# Fitting a minibinder to the Head Tail Connector Protein

The binder covered a helical surface of the Head Tail Connector Protein, where a methionine-rich patch lay between aromatic and charged side chains. All structures and binding outcomes here were computed predictions, not laboratory measurements.

Target sequence: MQDLKISSTFFEEIKNDCGVTWDNEKTNTRINGIVSNAIDEFQEWFGKDVDVEHYGNIRKMFMAYVRYHYYDHGEDFKKNYASDIMNERMKYEVTEYEKSKQANVS

Starting binder sequence: MTFEEKVLEIAKETFGPSELTESMAKAAKSAEELNGSGKVSLEQIREAFYFVLDDNDVEDLEQMMRIYQVFYEAYLALN

Folding the sequences together gives this model.
Amino acid sequence: MQDLKISSTFFEEIKNDCGVTWDNEKTNTRINGIVSNAIDEFQEWFGKDVDVEHYGNIRKMFMAYVRYHYYDHGEDFKKNYASDIMNERMKYEVTEYEKSKQANVS
Amino acid sequence: MTFEEKVLEIAKETFGPSELTESMAKAAKSAEELNGSGKVSLEQIREAFYFVLDDNDVEDLEQMMRIYQVFYEAYLALN
């Protein structure tokens, strides 16, 4: 397996979510390519330090993103998840604003 | 300057004068009125944002991001 951008445990969970219970080099390489692209896009939405493995809505959406692309429905992900993406983006911005405000305590 | 006025200013700069920018100003005004004497909260700009999406049938993620950014920038300018 080439270098993974995520933990091997999470990668195996993603494979299971895609219905892949076998260990095939071609399939693993395809999924890893999708995962790499997914990380780039999630960093655009939620910042370069986003933790896609942390239990929560971002992790769920990341797994769905990979599943959608694995089954060649990738163009449908943004349509189906646009509101969820915006909701999580707004939560991230609130958190960053609150951190900035607390750091400015005199 | 009011939150409504700031939202309208930024919205016109971003999208040009339109029914969309009028809808955004209306949502901002409603958010201010619900707050009484207090500042508009981040939760209230989320509600204003969703109102605008519904009022204008916005489904495109990139357009959603541009609309939200206007509300958020207005919030930051006044808070």
């Amino acid at each position: 397996m080439q270098d993974l951008k995520i933990s091997s445990t999470f990668f195996e969970e993603i494979k299971n979510d895609c219905g892949v219970t076998w260990d095939n080099e071609k399939t693993n390489t395809r999924i890893n390519g999708i995962v790499s692209n997914a990380i780039d896009e999630f960093q655009e939405w939620f910042g370069k330090d986003v933790d896609v493995e942390h239990y929560g809505n971002i992790r769920k959406m990341f797994m769905a993103y990979v599943r959608y692309h694995y089954y060649d429905h990738g163009e449908d992900f943004k349509k189906n998840y646009a509101s969820d993406i915006m909701n999580e983006r707004m939560k991230y911005e609130v958190t960053e604003y609150e951190k900035s405000k607390q750091a400015n305590v005199s | 300057m009011t939150f409504e006025e700031k939202v309208l200013e930024i919205a016109k700069e971003t999208f040009g004068p339109s029914e969309l920018t009028e809808s955004m100003a209306k949502a901002a005004k409603s958010a201010e009125e619900l707050n009484g004497s207090g500042k508009v909260s981040l939760e209230q700009i989320r509600e204003a944002f969703y109102f605008v999406l519904d009022d204008n049938d916005v489904e495109d993620l990139e357009q959603m991001m541009r609309i939200y950014q206007v509300f958020y920038e207005a919030y930051l300018a006044l808070n």

Helices 3 and 4 of the 79-residue binder formed the interface. Its Phe49 and Tyr68 covered target Met86 and Met90, with target Trp45 toward one end and target Val94 and Tyr97 toward the other. Each trial modified the running best, initially this design, and was compared with it.

## The two ends of the interface

Once L61V and M64I were introduced in trial 1, predicted binding weakened. Binder Leu61 had nestled among target Trp45, Lys78, Ala82, Ile85 and Met86, and binder Met64 had shared Ala82 and Met86. The variant could not be placed reliably. Its beta-branched side chains may have fitted this helical site poorly.

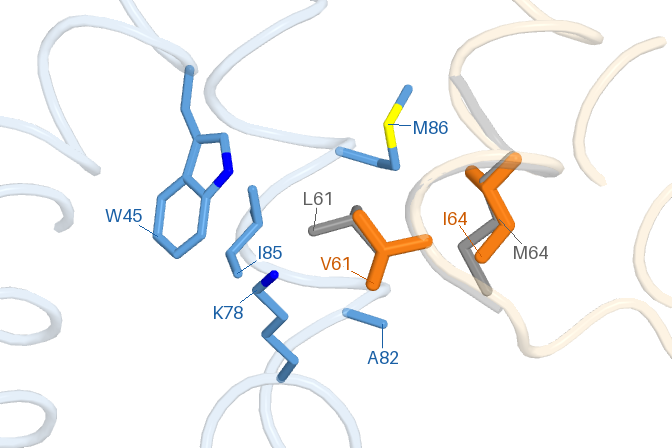
L61V and M64I on the earlier pose, with old side chains gray, new ones orange, and target Trp45, Lys78, Ala82, Ile85 and Met86 blue. In every panel, a dashed line is a polar contact in that particular model; a bond that most other predictions lack is treated as absent in the text.

What R46Q and L76F did to predicted binding in trial 2 was essentially nothing, and neither was kept. Binder Gln46 still touched target Met90, while the hydrogen bond to target Asn87 passed from binder Arg46 to Tyr50, perhaps compensating. Binder Phe76 met target Tyr97 as leucine had.

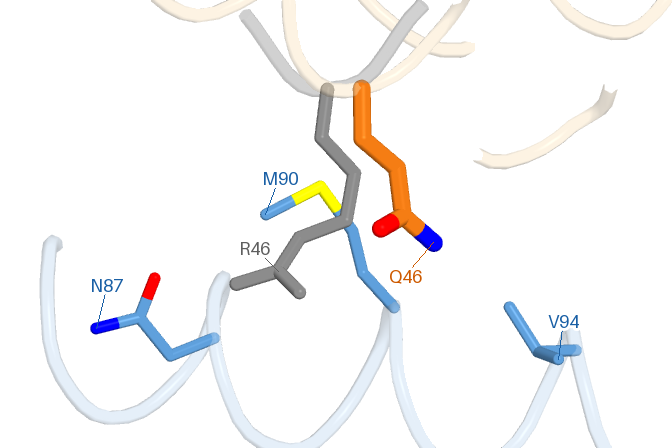
R46Q with target Asn87, Met90 and Val94.

With L61V and Y72F, in trial 3, the modelled binder appeared to bind less tightly, and its placement was uncertain. Valine again shortened binder residue 61, while phenylalanine lacked the hydroxyl of binder Tyr72, which had hydrogen-bonded to the backbone of target Glu93. Either could have mattered.

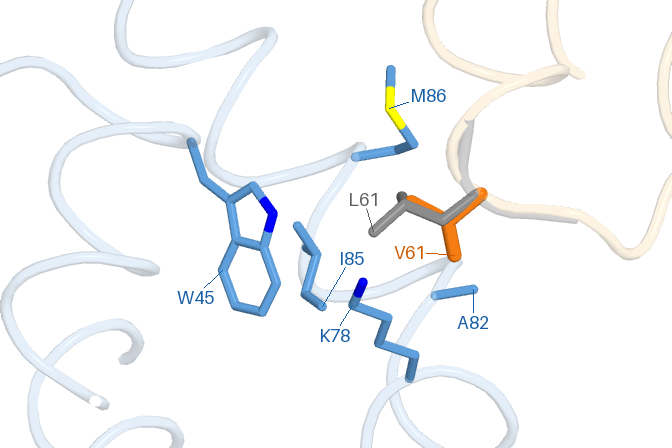
L61V on the earlier pose, with target Trp45, Lys78, Ala82, Ile85 and Met86.

For L42K and L61F, in trial 4, predicted binding went down, and no dependable pose emerged. Lysine put a charge where binder Leu42 had met target Val94, and phenylalanine may have crowded the site of binder Leu61.

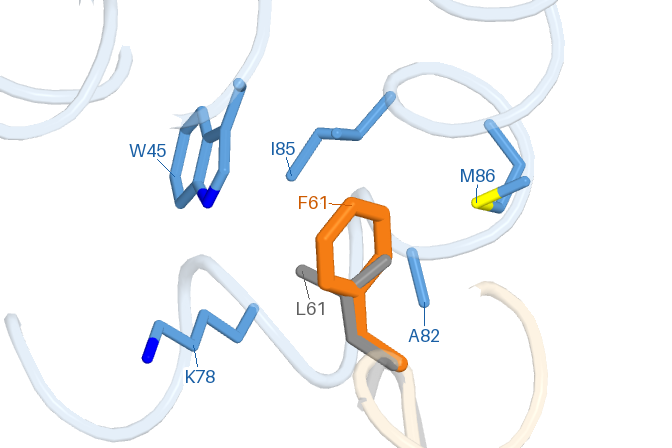
L61F on the earlier pose, with target Trp45, Lys78, Ala82, Ile85 and Met86.

Following L42F and L76K in trial 5, the binder was expected to bind far more tightly and became the running best. Binder Phe42 kept target Val94 and also reached Tyr97, which binder Lys76 still touched. Binder Tyr72 joined that packing, and hydrogen bonds formed from binder Tyr50 to target Asn87 and from the binder's Asn79 backbone to target Lys101. Fuller coverage of Tyr97 plausibly helped, although neither replacement was tested alone.

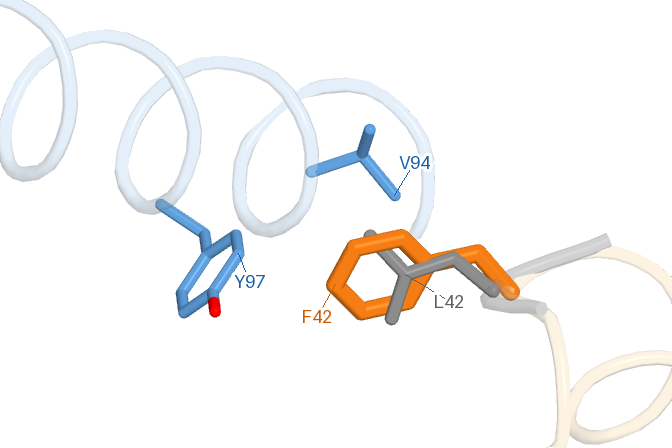
L42F with target Val94 and Tyr97.

## Helix 3 and its neighbours

Once R46N and Y50L were made in trial 6, the modelled binder held far more loosely. Binder Asn46 retained target Met90, but Leu50 lost both the tyrosine's packing there and its hydrogen bond to target Asn87. Binder Met65 also left target Trp45, and the bond to target Lys101 vanished, suggesting a widespread disturbance.

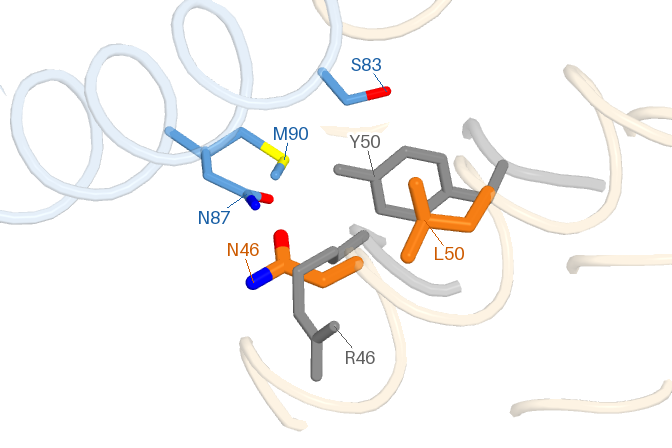
Y50L and R46N with target Ser83, Asn87 and Met90.

What Y72V and Y75F did in trial 7 was improve predicted binding, and both were carried forward. Binder Val72 stayed against target Glu93 but gave up the backbone hydrogen bond and target Tyr97, which binder residue 75 continued to touch. Binder Lys76 left Tyr97 for a salt bridge with Glu93, while binder Phe42 gained Glu93 and binder Tyr68 gained target Arg89. The smaller valine may have let its neighbours settle closer.

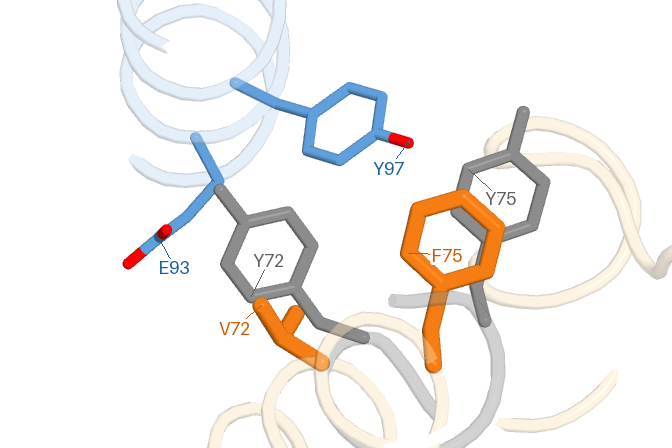
Y72V and Y75F with target Glu93 and Tyr97.

With A31K and I45A, in trial 8, computed binding appeared far weaker, with no trustworthy pose. Neither binder Ala31, in helix 2, nor Ile45 had steadily touched the target, so contacts offered no explanation. The binder's own fold may have suffered.

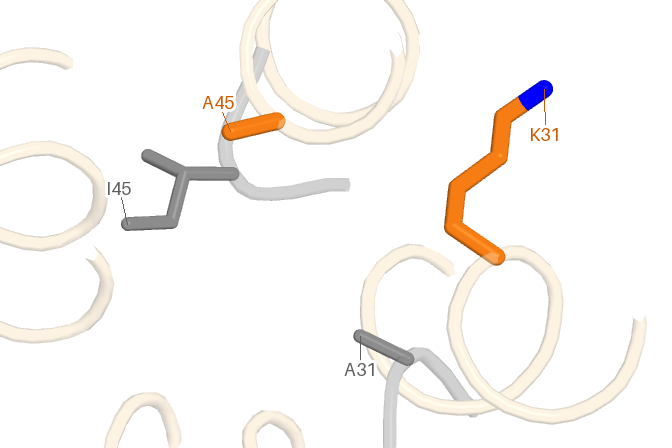
I45A and A31K, with no target residue near enough to draw.

For R46N and I67M, in trial 9, predicted binding fell. Binder residue 46 still met target Met90, and binder residue 67 made no lasting target contact before or after. The contacts left this decline unexplained.

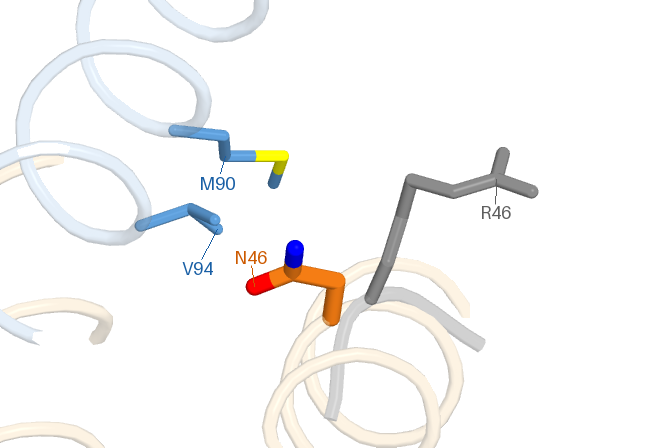
R46N with target Met90 and Val94.

## Around the target's methionine patch

Following F42M and M65Y in trial 10, much weaker binding was expected. Binder Met42 kept target Val94 and Tyr97 but lost Glu93. Binder Tyr65 hydrogen-bonded to Glu93 but surrendered target Trp45, and binder Leu61 lost target Lys78 and Ala82. The new bond apparently could not repay the lost packing.

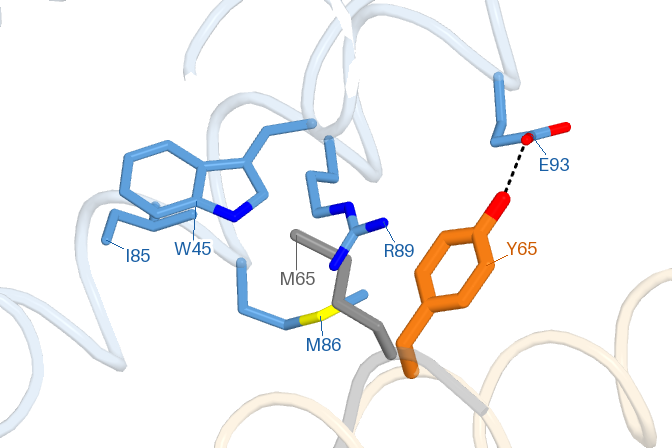
M65Y with target Trp45, Ile85, Met86, Arg89 and Glu93.

Once F42W and Y68V were in place in trial 11, predicted binding loosened greatly. Binder Trp42 added target Met90, but binder Val68 lost the tyrosine's reach to target Arg89 and Glu93. Binder Arg46, Phe49 and Tyr50 all left Met90, possibly displaced by the bulky tryptophan.

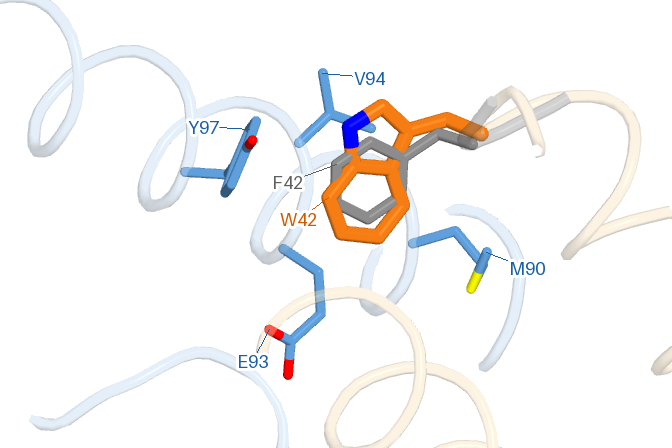
F42W with target Met90, Glu93, Val94 and Tyr97.

The effect of F49L and Y68F in trial 12 was to reduce predicted binding. Binder Leu49 only grazed target Met86 and Met90, whereas binder Phe68 kept the tyrosine's partners. Binder Gln69 gained a hydrogen bond to target Arg89, but binder Phe42 and Val72 lost target Glu93. Thinner cover over the methionines was a plausible cause.

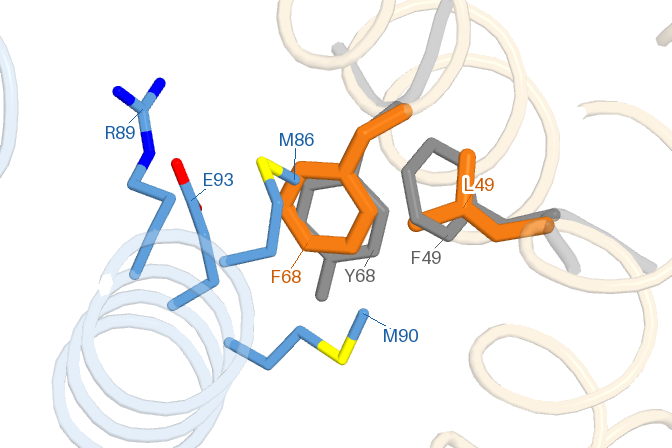
Y68F and F49L with target Met86, Arg89, Met90 and Glu93.

With Y68L and N79K, in trial 13, the modelled binder appeared to bind far less tightly. Binder Lys79 rested on target Tyr97, which asparagine had only brushed. Binder Leu68, however, lost target Arg89 and Glu93, and binder Phe49 and Tyr50 again left target Met90. Since this happened without Trp42, the ring at binder position 68 may have supported its neighbours.

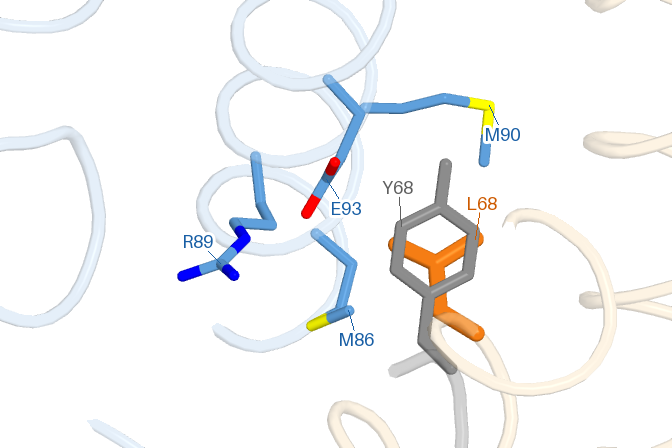
Y68L with target Met86, Arg89, Met90 and Glu93.

For Y68E and F75K, in trial 14, predicted binding dropped sharply. Binder Glu68 formed a salt bridge with target Arg89, but lost target Met90 and approached the like-charged Glu93. Binder Lys75 kept target Tyr97, while binder Glu62 lost its salt bridge to target Lys78. Repulsion and reduced packing probably outweighed the new ion pair.

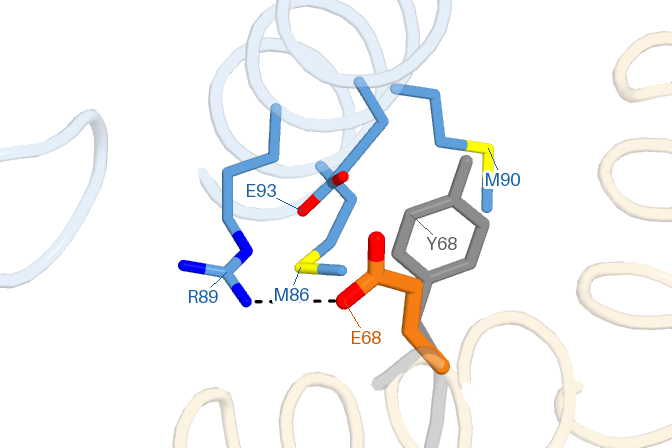
Y68E with target Met86, Arg89, Met90 and Glu93.

Following M65I and Y68Q in trial 15, the binder was expected to bind less tightly. Binder Ile65 lost target Trp45. Binder Gln68 kept both target methionines and hydrogen-bonded to target Arg89 and the Met86 backbone, but lost Glu93. These bonds, and rearranged packing nearby, seemingly fell short of the original fit.

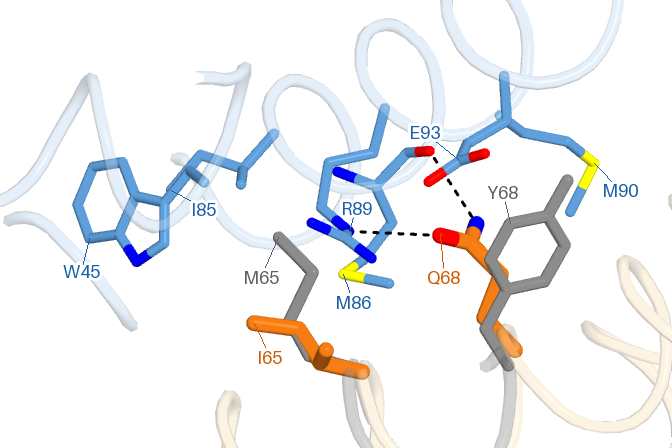
Y68Q and M65I with target Trp45, Ile85, Met86, Arg89, Met90 and Glu93.

Once Y68I and F75A were made in trial 16, computed binding was far looser. Binder Ile68 retained only target Met90, although binder Ala75 still touched target Tyr97. Binder Tyr50 lost its bond to target Asn87. New contacts around Tyr97 apparently could not offset a poorly filled centre.

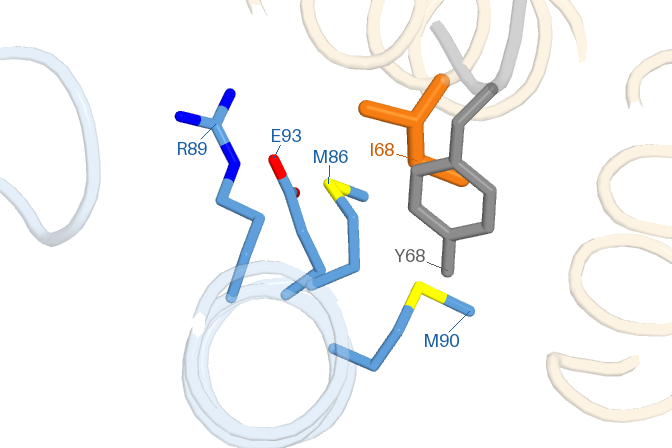
Y68I with target Met86, Arg89, Met90 and Glu93.

## The start of helix 4 and the opposite flank

What E62R and F75A did in trial 17 was greatly reduce predicted binding, leaving the pose unresolved. Binder Glu62 had lain near target Glu41 but formed a salt bridge with target Lys78, which arginine might repel. Alanine also removed the binder ring that had leaned on target Tyr97.

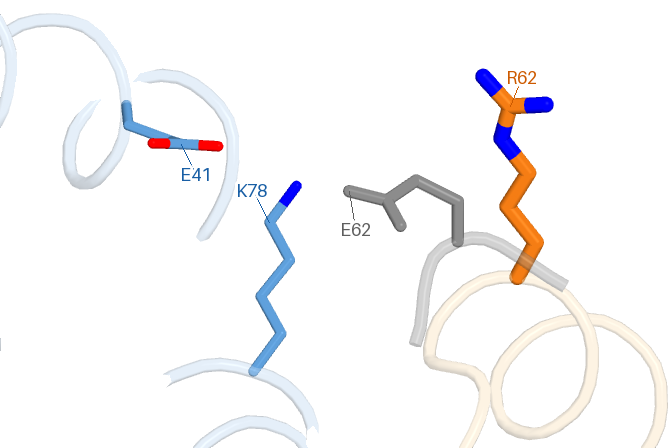
E62R with target Glu41 and Lys78.

With M65Q and V72Y, in trial 18, modelled binding appeared much weaker, and the binder shifted. Its residue 65 exchanged target Trp45, Met86 and Arg89 for Met90, while its residue 72 moved from target Glu93 to Met86. Added polarity at one site and restored bulk at the other may have unseated helix 4.

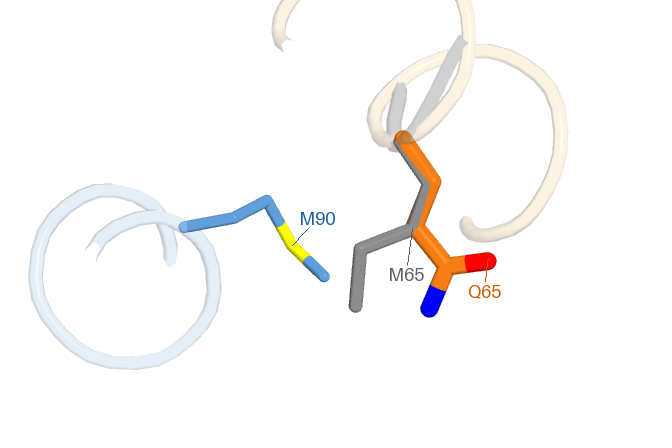
M65Q with target Met90, the old binder laid onto the new pose.

For F42P and M65E, in trial 19, predicted binding fell steeply, and no reliable placement was found. Proline removed the ring facing target Glu93, Val94 and Tyr97 and may have distorted helix 3. Glutamate put a charge where binder Met65 had met the nonpolar target residues Trp45 and Met86.

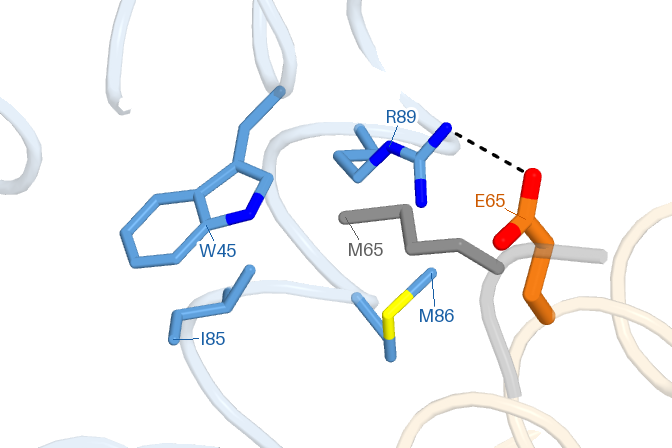
M65E with target Trp45, Ile85, Met86 and Arg89.

## The interface as a whole

The best design came from trial 7. It carried L42F, Y72V, Y75F and L76K and was predicted to bind far more tightly than the start.

Final binder sequence: MTFEEKVLEIAKETFGPSELTESMAKAAKSAEELNGSGKVSFEQIREAFYFVLDDNDVEDLEQMMRIYQVFVEAFKALN

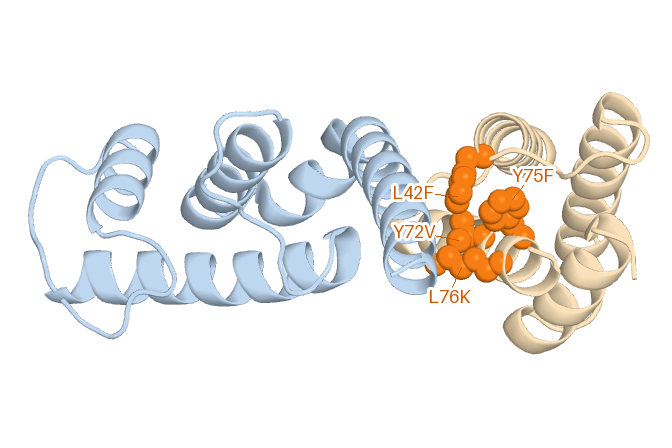
The final complex, with the target pale blue, the binder pale orange and side chains that differ from the start as orange spheres.

Because replacements came in pairs, preferences at single positions remained inferences. At the centre, the predictions favored aromatic binder residues Phe49, Tyr50 and Tyr68 over the target's Met86 and Met90 patch, with Tyr50 bonding to target Asn87. Toward target Trp45 and Ala82, they favored flexible, nonpolar binder Leu61, Met64 and Met65, with binder Glu62 pairing with target Lys78. At the other end, they favored binder Phe42 and Phe75 against target Tyr97, and a compact Val72 and positive Lys76 from the binder beside target Glu93.

The predictions disfavored designs that removed the central rings, placed charges on nonpolar patches, traded packing for polar bonds, or altered binder Ala31 and Ile45, which may support the fold.